# A Nanobody on a Charged and Greasy Helical Surface: A Worked Example

The target is an MmcQ/YjbR family DNA-binding protein; the sequence shown may be only one domain of it. The site poses a mixed chemical problem. Acidic and basic side chains lie close together on its helices, with small greasy patches between them. A binder must match charges of both signs and still bury some hydrophobic surface.

Everything below, structures and outcomes alike, was computed; nothing was measured in the laboratory.

Target sequence: MAVIEDVRALGTQLERSYPVYVHGRLKFRVGQIVYVAFSLDESVMGFAFPKEERAALVGGDPRKFQMPSATDLRFNWVHADLASLEPAEARELVVDAWRMVVPQKLARAYDLAHPDGPG

Starting nanobody sequence: QVQLVESGGGLVQAGDSLRLSCAASGRTGYSYSIGWFRQALGKEREFVAVISVTYGITYYTDSVKGRFTISRDNAKNTVYLQMNSLKPEDTAVYYCARKRRLVLRGSPPWDEYDYWGQGTQVTVSS

Modelled complex:
Amino acid sequence: MAVIEDVRALGTQLERSYPVYVHGRLKFRVGQIVYVAFSLDESVMGFAFPKEERAALVGGDPRKFQMPSATDLRFNWVHADLASLEPAEARELVVDAWRMVVPQKLARAYDLAHPDGPG
Amino acid sequence: QVQLVESGGGLVQAGDSLRLSCAASGRTGYSYSIGWFRQALGKEREFVAVISVTYGITYYTDSVKGRFTISRDNAKNTVYLQMNSLKPEDTAVYYCARKRRLVLRGSPPWDEYDYWGQGTQVTVSS
């Protein structure tokens, strides 16, 4: 079972990433792009994910993953039930979302420095 | 480290089927993908199919779509490539490779695959 504390450090430590709170909800940003966001009760993690692959992700495990709200369907975004994730799984999702919002060169540098992933 | 071992290649007739296996061992992580690639004699290695092992998302190159099916057995840490209706142009050495990314986007870049198997020969005679 993952909790927000399993991924909080990544929001600070990933290159160009910083945490912010918006109306009490934690978000991770690169520049002005939000790539991870949590619900107010911290039970749901929203994360950047290609909208072209999203239906397959949700369809494969609809208890773990859900479509975003109607207003967010146009964005590369998907939801996960945080408690249904393993901590290492949650970290992998956060890093993969971060890779979508940074230059490819930076994502490659991270991969070289972390051959076994974020932990 | 991760080790990938292909098996299931052989000599078959056009129209036959084969199933290739890619057995993964070592520290595989939670979010990774296995791709199948092939290289015919005198040609560059080309993408065939990929599966997100954790989540089951798949892509295929156009020439195999409808004939090949990629699947997984997570209990055995094994990915399969079922090849039906084989043609002589499918003749190649088939490799599996691991991608440390969840996002696949069709035909992913080669430099994202960090572990490769040694290959298994598939020969389809007319």
């Amino acid at each position: 079972m993952a909790v927000i504390e399993d991924v909080r450090a990544l929001g600070t430590q990933l290159e160009r990433s910083y945490p912010v709170y918006v109306h009490g909800r934690l978000k991770f940003r690169v520049g002005q792009i939000v790539y991870v966001a949590f619900s107010l009760d911290e039970s749901v993690m929203g994360f950047a994910f290609p909208k072209e692959e999203r239906a397959a992700l949700v369809g494969g495990d609809p208890r773990k993953f859900q479509m975003p709200s109607a207003t967010d369907l146009r964005f590369n975004w998907v939801h996960a039930d945080l408690a249904s994730l393993e901590p290492a799984e949650a970290r992998e999702l956060v890093v993969d979302a971060w890779r979508m919002v940074v230059p490819q060169k930076l994502a490659r540098a991270y991969d070289l420095a972390h051959p076994d992933g974020p932990g | 480290q991760v080790q990938l071992v292909e098996s299931g290649g052989g000599l078959v007739q056009a129209g036959d089927s084969l199933r290739l296996s890619c057995a993964a061992s070592g520290r595989t992580g939670y979010s990774y993908s296995i791709g199948w690639f092939r290289q015919a004699l005198g040609k560059e290695r080309e993408f065939v199919a990929v599966i997100s092992v954790t989540y089951g998302i798949t892509y295929y190159t156009d020439s195999v779509k409808g004939r090949f099916t990629i699947s997984r057995d997570n209990a055995k840490n094994t990915v399969y490539l079922q090849m039906n209706s084989l043609k002589p142009e499918d003749t190649a050495v088939y490799y599996c490779a691991r991608k440390r990314r969840l996002v696949l986007r069709g035909s992913p870049p080669w430099d994202e695959y960090d572990y490769w198997g040694q290959g298994t020969q598939v020969t389809v005679s007319s």

Residues are numbered along each chain as shown. The nanobody's first variable loop includes residues 27 to 31, the second 54 to 59, and the third 98 to 114. In the starting model, Tyr55 and Ile57 covered the greasy patch around target Leu57, while arginines in the first and third loops met target acids. Each variant below was compared with the current lead, the best design so far.

## 1. Asparagine in place of Arg101

This third-loop substitution was predicted to weaken binding, so the starting design remained the current lead. Arg101 had formed a salt bridge with target Asp111 while lying against target Arg99, a like charge. Asn101 kept only the contact with Arg99. The likely cost was the lost charge pairing, since asparagine is neutral.

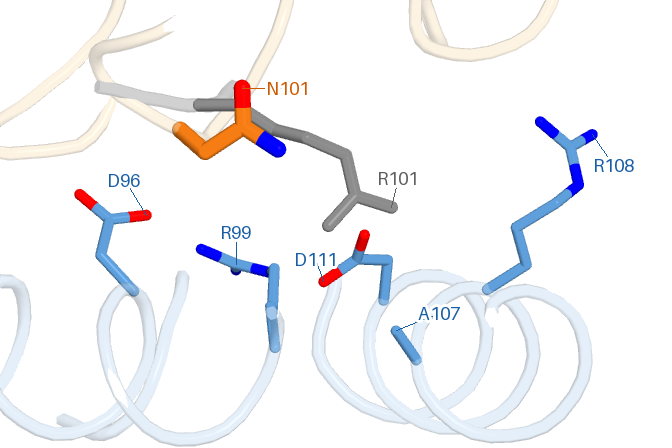
Asparagine (orange) in place of Arg101 (gray), with target residues Asp96, Arg99, Ala107, Arg108 and Asp111 in blue. Each close-up shows one of several predicted models, with close polar atoms joined by dashes; the text counts only contacts that most of the models share.

## 2. Asparagine for Tyr55, alanine for Arg100, glycine for Arg101, tyrosine for Pro109

The predicted effect of this four-part variant was strongly negative, and the lead stood. Tyr55 had packed on target Leu57, Phe65 and Leu93 and hydrogen-bonded to Glu89; the two arginines had met target acids and backbone. The variant's own contacts could not be modelled reliably. Losing an aromatic ring and two positive charges together may explain the drop, but the shares cannot be separated.

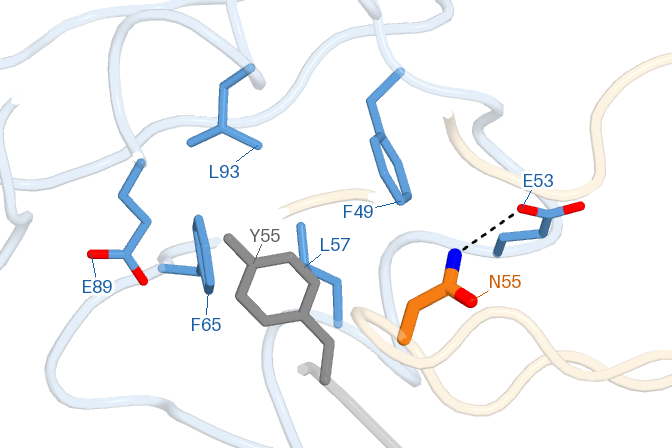
Asparagine in place of Tyr55, near target residues Phe49, Glu53, Leu57, Phe65, Glu89 and Leu93.

## 3. Tryptophan in place of Tyr30

Predicted binding was weaker, and the lead did not change. In the first loop, Tyr30 had rested against target Glu86, Ala88 and Glu89. Trp30 exchanged Glu86 for Glu92, while Ile57 lost its contact with Ala56 and Arg101 its salt bridge with target Asp111. The bulkier ring perhaps disturbed its surroundings.

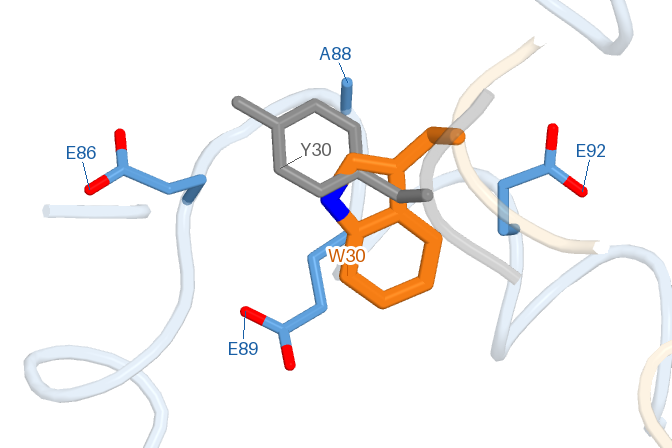
Tryptophan in place of Tyr30, beside target residues Glu86, Ala88, Glu89 and Glu92.

## 4. Isoleucine for Tyr30, histidine for Ser31, serine for Tyr59, aspartate for Arg101

Together these substitutions were predicted to be very harmful, and the lead was kept. Tyr30, Ser31 and Tyr59 had all touched acidic target residues, and Arg101 had paired with Asp111. No trustworthy set of new contacts emerged. Reversing the charge at 101 would be expected to repel Asp111, although three other changes came with it.

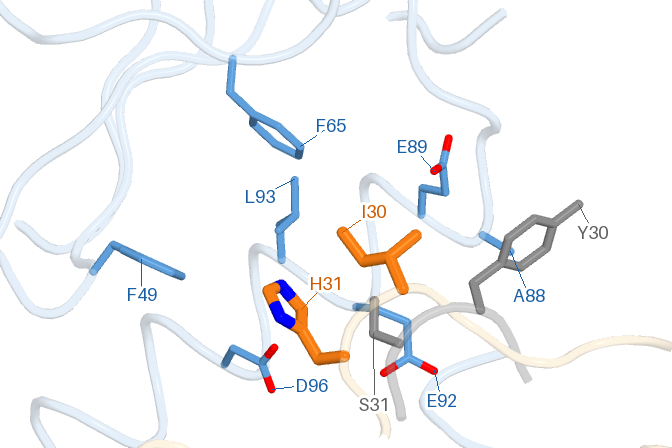
Isoleucine and histidine in place of Tyr30 and Ser31, near target residues Phe49, Phe65, Ala88, Glu89, Glu92, Leu93 and Asp96.

## 5. Aspartate in place of Glu112

This variant was predicted to be harmless, with binding about the same; the lead was not replaced. Late in the third loop, Glu112 had only grazed target Gln104 and Arg108, and the shorter Asp112 made no lasting contact. Little was lost, probably because little had been there.

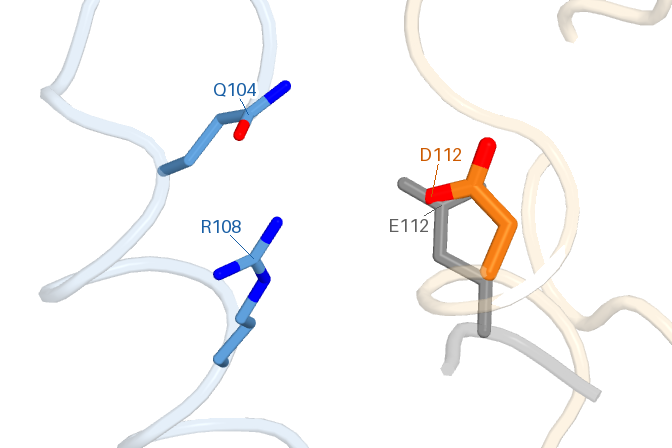
Aspartate in place of Glu112, with target residues Gln104 and Arg108.

## 6. Leucine in place of Ile57

The substitution was predicted to be helpful, and this variant became the current lead. Both side chains packed on target Ala56 and Leu57, so the direct contacts do not explain the gain. Elsewhere, Arg100 gained hydrogen bonds to Arg99 and His114 and packing on Pro115, while Arg27 lost its salt bridge with Asp116. Leucine's different branching may simply have suited the greasy patch better.

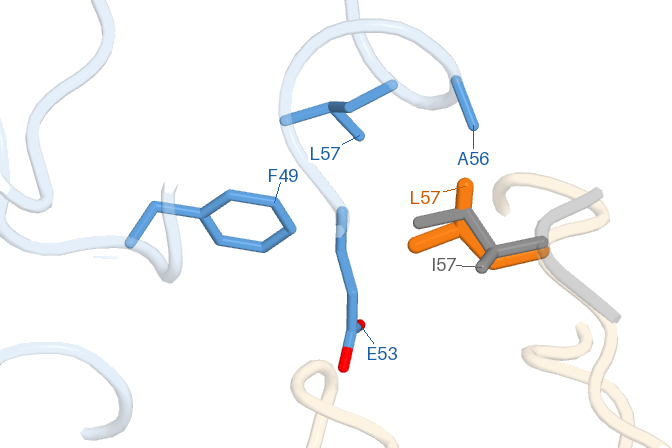
Leucine in place of Ile57, over target residues Phe49, Glu53, Ala56 and Leu57.

## 7. Isoleucine in place of Val103

Predicted binding was weaker, leaving the lead as it was. Val103 had packed on target Pro50 and Met100, with a backbone hydrogen bond to Asp96. Ile103 kept all of this and added packing on Asp96, yet first-loop backbone hydrogen bonds to Glu92 disappeared. The extra bulk possibly cost more through such shifts than it gained locally.

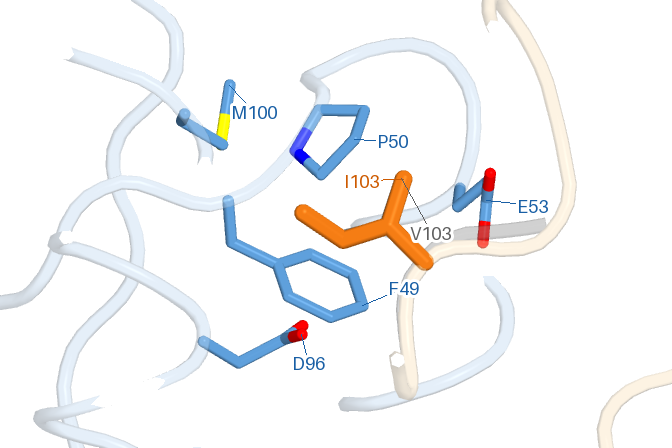
Isoleucine in place of Val103, near target residues Phe49, Pro50, Glu53, Asp96 and Met100.

## 8. Lysine in place of Tyr55

This second-loop variant was predicted to bind much more weakly, and it was not carried forward. Tyr55 had packed on target Leu57 and Phe65 and hydrogen-bonded to Glu89. Lysine's placement could not be modelled with confidence. Its charge might have suited Glu89, but it offers no aromatic ring for the greasy neighbors, a plausible reason for the loss.

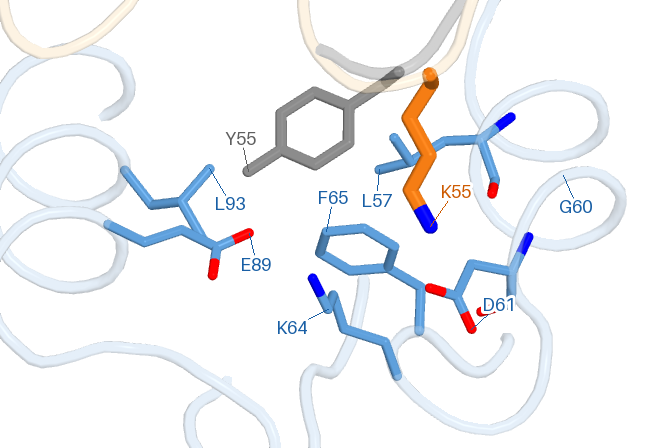
Lysine in place of Tyr55, laid onto the earlier design's pose, with target residues Leu57, Gly60, Asp61, Lys64, Phe65, Glu89 and Leu93.

## 9. Tyrosine in place of Arg27

The predicted effect was strongly negative, so the lead held its place. Arg27 had packed on target Asp116. Tyr27 did so too, and its side chain even hydrogen-bonded to that residue's backbone, while Ser31 and Val103 lost backbone hydrogen bonds to Glu92 and Asp96. Removing a positive charge beside an acid may have contributed, but the contacts do not account for so large a drop.

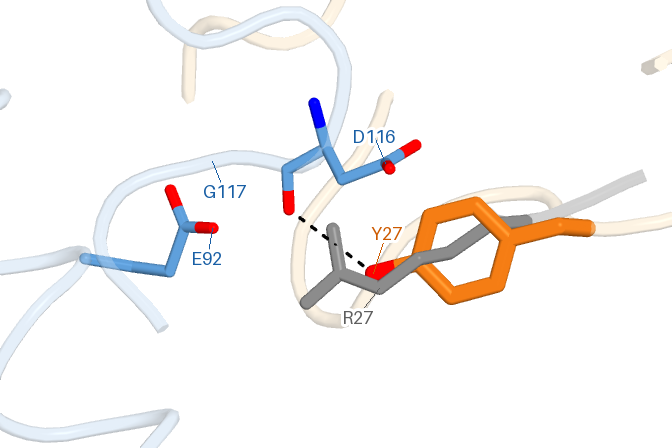
Tyrosine in place of Arg27, near target residues Glu92, Asp116 and Gly117.

## 10. Threonine in place of Leu57

Threonine here was predicted to be very harmful, and the lead was unchanged. The binder's Leu57 had packed on target Ala56 and Leu57; no dependable contacts could be assigned to its replacement. Threonine is smaller and more polar, which probably suits a greasy patch poorly.

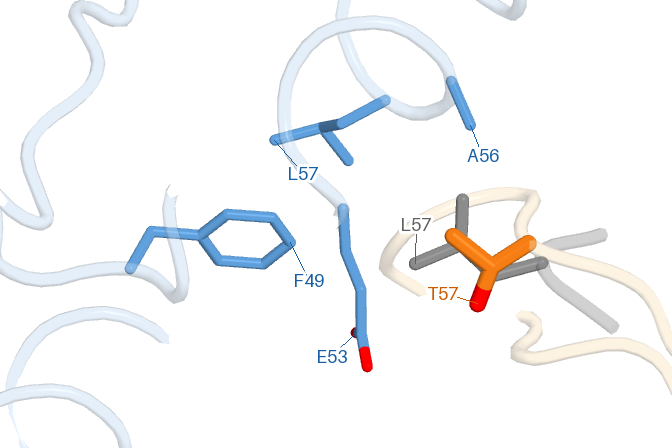
Threonine in place of the binder's Leu57, over target residues Phe49, Glu53, Ala56 and Leu57.

## 11. Asparagine for Arg27, tyrosine for Gly29, methionine for Leu57, asparagine for Leu104

This combination was predicted to weaken binding severely, and the lead remained. Arg27 had packed on Asp116, Leu57 on the greasy patch, and Leu104 had made a backbone hydrogen bond to Glu53. The variant's interface was too uncertain to read. Loss of charge at 27 is one possible cause, but no single change can be blamed.

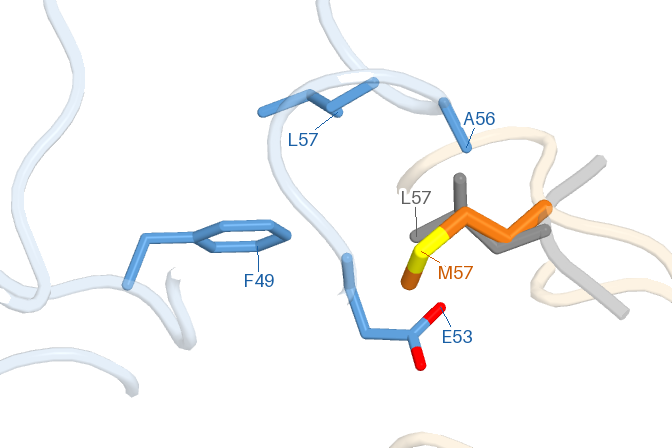
Methionine in place of the binder's Leu57, over target residues Phe49, Glu53, Ala56 and Leu57.

## 12. Serine for Tyr30, isoleucine for Leu57, glutamate for Arg100, alanine for Ser107

Predicted binding was far weaker, and the lead stayed in place. Tyr30 had packed on target Glu86, Ala88, Glu89 and Glu92. Arg100's side chain had hydrogen-bonded to the backbone of Asp111, His114 and Pro115. Ser107 had made no steady contact. The new arrangement was unclear; loss of Tyr30's aromatic ring may have mattered, among other changes.

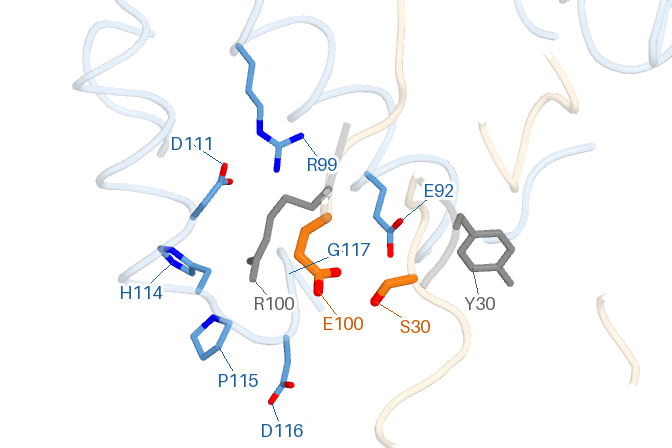
Serine and glutamate in place of Tyr30 and Arg100, laid onto the earlier design's pose, with target residues Glu92, Arg99, Asp111, His114, Pro115, Asp116 and Gly117.

## 13. Lysine in place of Arg100

Even this single substitution was predicted to be very harmful, so the lead was retained. It put at risk Arg100's side-chain hydrogen bonds to the target backbone and its packing on Pro115, though lysine's own contacts could not be resolved. Lysine keeps the positive charge, close to target Arg99, but has less capacity for hydrogen bonding, which may be a poor trade.

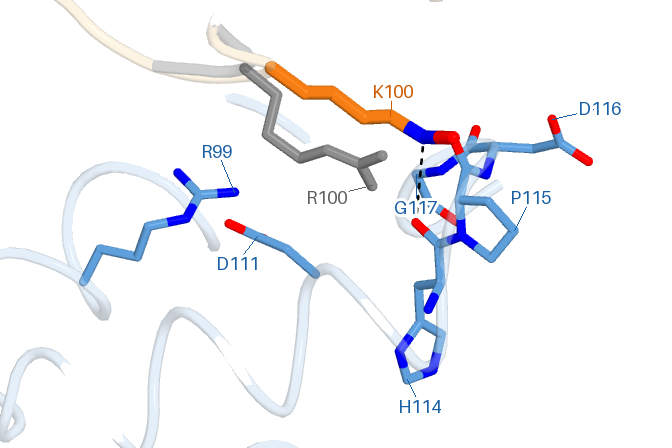
Lysine in place of Arg100, near target residues Arg99, Asp111, His114, Pro115, Asp116 and Gly117.

## 14. Isoleucine for Leu57, asparagine for Arg100, proline for Leu102, glutamine for Arg105

The joint effect was predicted to be strongly negative, and the lead survived. Leu102 had packed on target Phe49 and made a backbone hydrogen bond to Asp96; Arg105 had made one to Glu53. The variant gave no clear picture of its contacts. Proline restricts backbone hydrogen bonding, a possible contributor at 102, but the four changes cannot be disentangled.

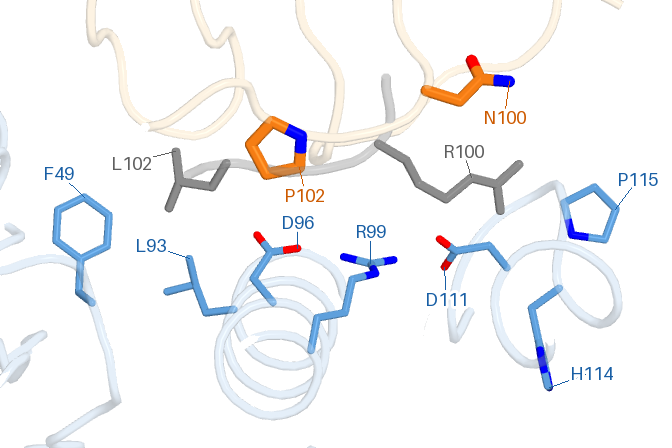
Asparagine and proline in place of Arg100 and Leu102, near target residues Phe49, Leu93, Asp96, Arg99, Asp111, His114 and Pro115.

## 15. Glycine for Ser31, arginine for Thr54, asparagine for Arg100, tyrosine for Asp114

This variant was predicted to bind more tightly and became the current lead. Asn100 kept a backbone hydrogen bond to Arg99 but lost Arg100's side-chain hydrogen bonds. Tyr114, where Asp114 had touched nothing steadily, packed on target Arg108 and Asp111 and hydrogen-bonded to Asp111. Gly31 barely met Glu92, and Arg54 sat near Lys64, a like charge. Tyr114's new contacts are a likely source of the gain, though the variant does not isolate them.

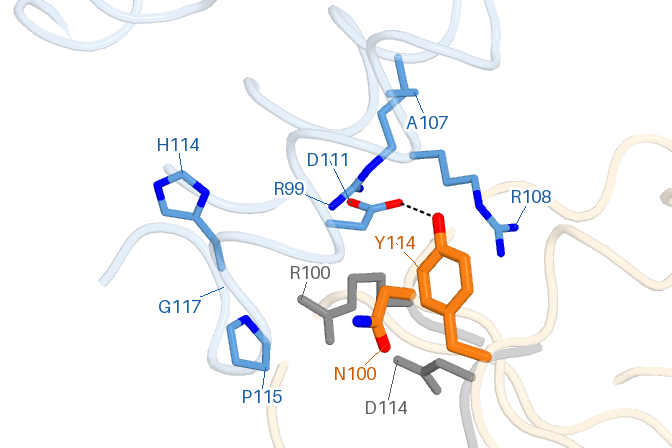
Asparagine and tyrosine in place of Arg100 and Asp114, with target residues Arg99, Ala107, Arg108, Asp111, His114, Pro115 and Gly117.

## 16. Tyrosine in place of Glu112

The predicted effect was positive, and the lead passed to this variant. Glu112 had only brushed target Gln104, whereas Tyr112 packed on Gln104 and Ala107. Arg101 also gained a salt bridge with Asp96, and Gly31 a backbone hydrogen bond to Glu92. A larger, aromatic side chain probably filled space that the acid had left little used.

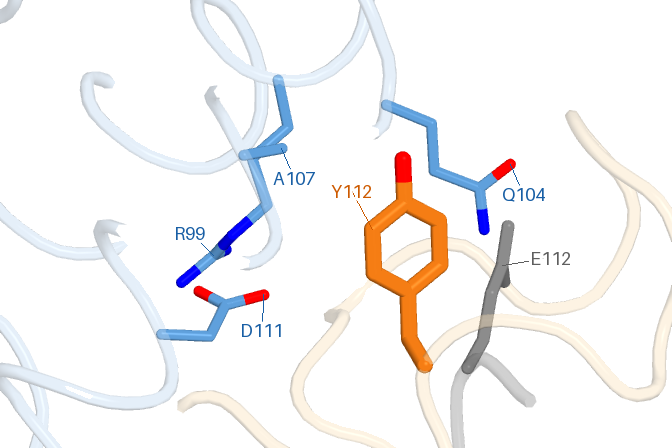
Tyrosine in place of Glu112, near target residues Arg99, Gln104, Ala107 and Asp111.

## 17. Isoleucine in place of Leu57

Isoleucine was predicted to weaken binding greatly, and the lead was not displaced. Ile57 kept its packing on target Leu57 but lost Ala56. Farther away, Arg101 lost its salt bridge with Asp96 and Tyr112 its contact with Ala107. The two side chains are equally greasy, so shape is the likelier cause.

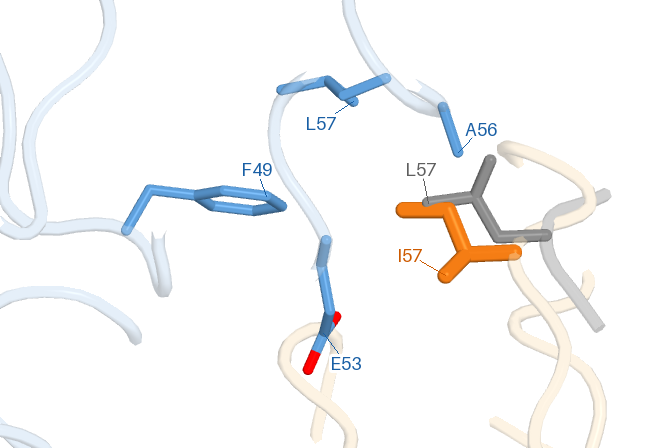
Isoleucine in place of the binder's Leu57, over target residues Phe49, Glu53, Ala56 and Leu57.

## The final design

The best design was therefore the variant with tyrosine at 112, predicted to bind far more tightly than the starting nanobody. It carried Gly31, Arg54, Leu57, Asn100, Tyr112 and Tyr114.

Final nanobody sequence: QVQLVESGGGLVQAGDSLRLSCAASGRTGYGYSIGWFRQALGKEREFVAVISVRYGLTYYTDSVKGRFTISRDNAKNTVYLQMNSLKPEDTAVYYCARKNRLVLRGSPPWDYYYYWGQGTQVTVSS

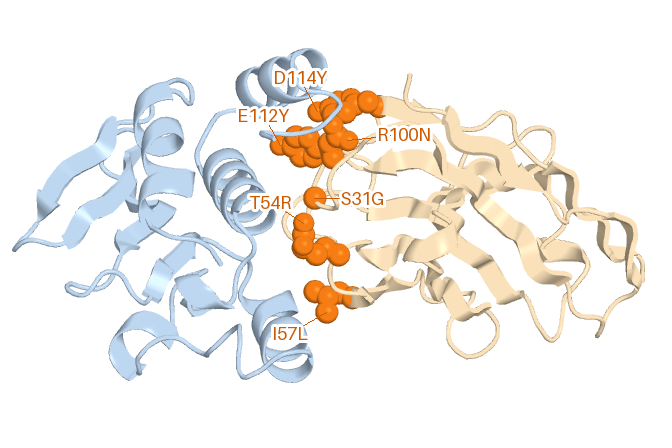
The whole final complex, with the target pale blue, the binder pale orange, and the side chains that differ from the start shown as orange spheres.

## What this target wants from a binder

The predictions favored a greasy, well-shaped side chain at 57, against target Ala56 and Leu57. Leucine surpassed isoleucine in both single comparisons, and threonine fared badly. Position 55 favored tyrosine, which combines an aromatic face for Leu57 and Phe65 with a hydrogen bond to Glu89; lysine was a poor substitute. Tyrosine was also preferred to tryptophan at 30, and valine to isoleucine at 103, so added bulk is best avoided at both.

Charge called for care. Arginine was favored at 101, near target Asp96 and Asp111, and at 27, near Asp116. At 100, lysine was predicted to be harmful, whereas asparagine appeared in both a failed and a successful combination, so its own effect remains open.

Tyrosine at 112 was favored for covering Gln104 and Ala107. Tyrosine at 114 looked promising beside Arg108 and Asp111, but it was tested only in company. Finally, the backbone hydrogen bonds of residues 102 to 105 to Asp96 and Glu53 recurred in the final model. Keeping that stretch's shape seems prudent, although proline at 102 was never tried alone.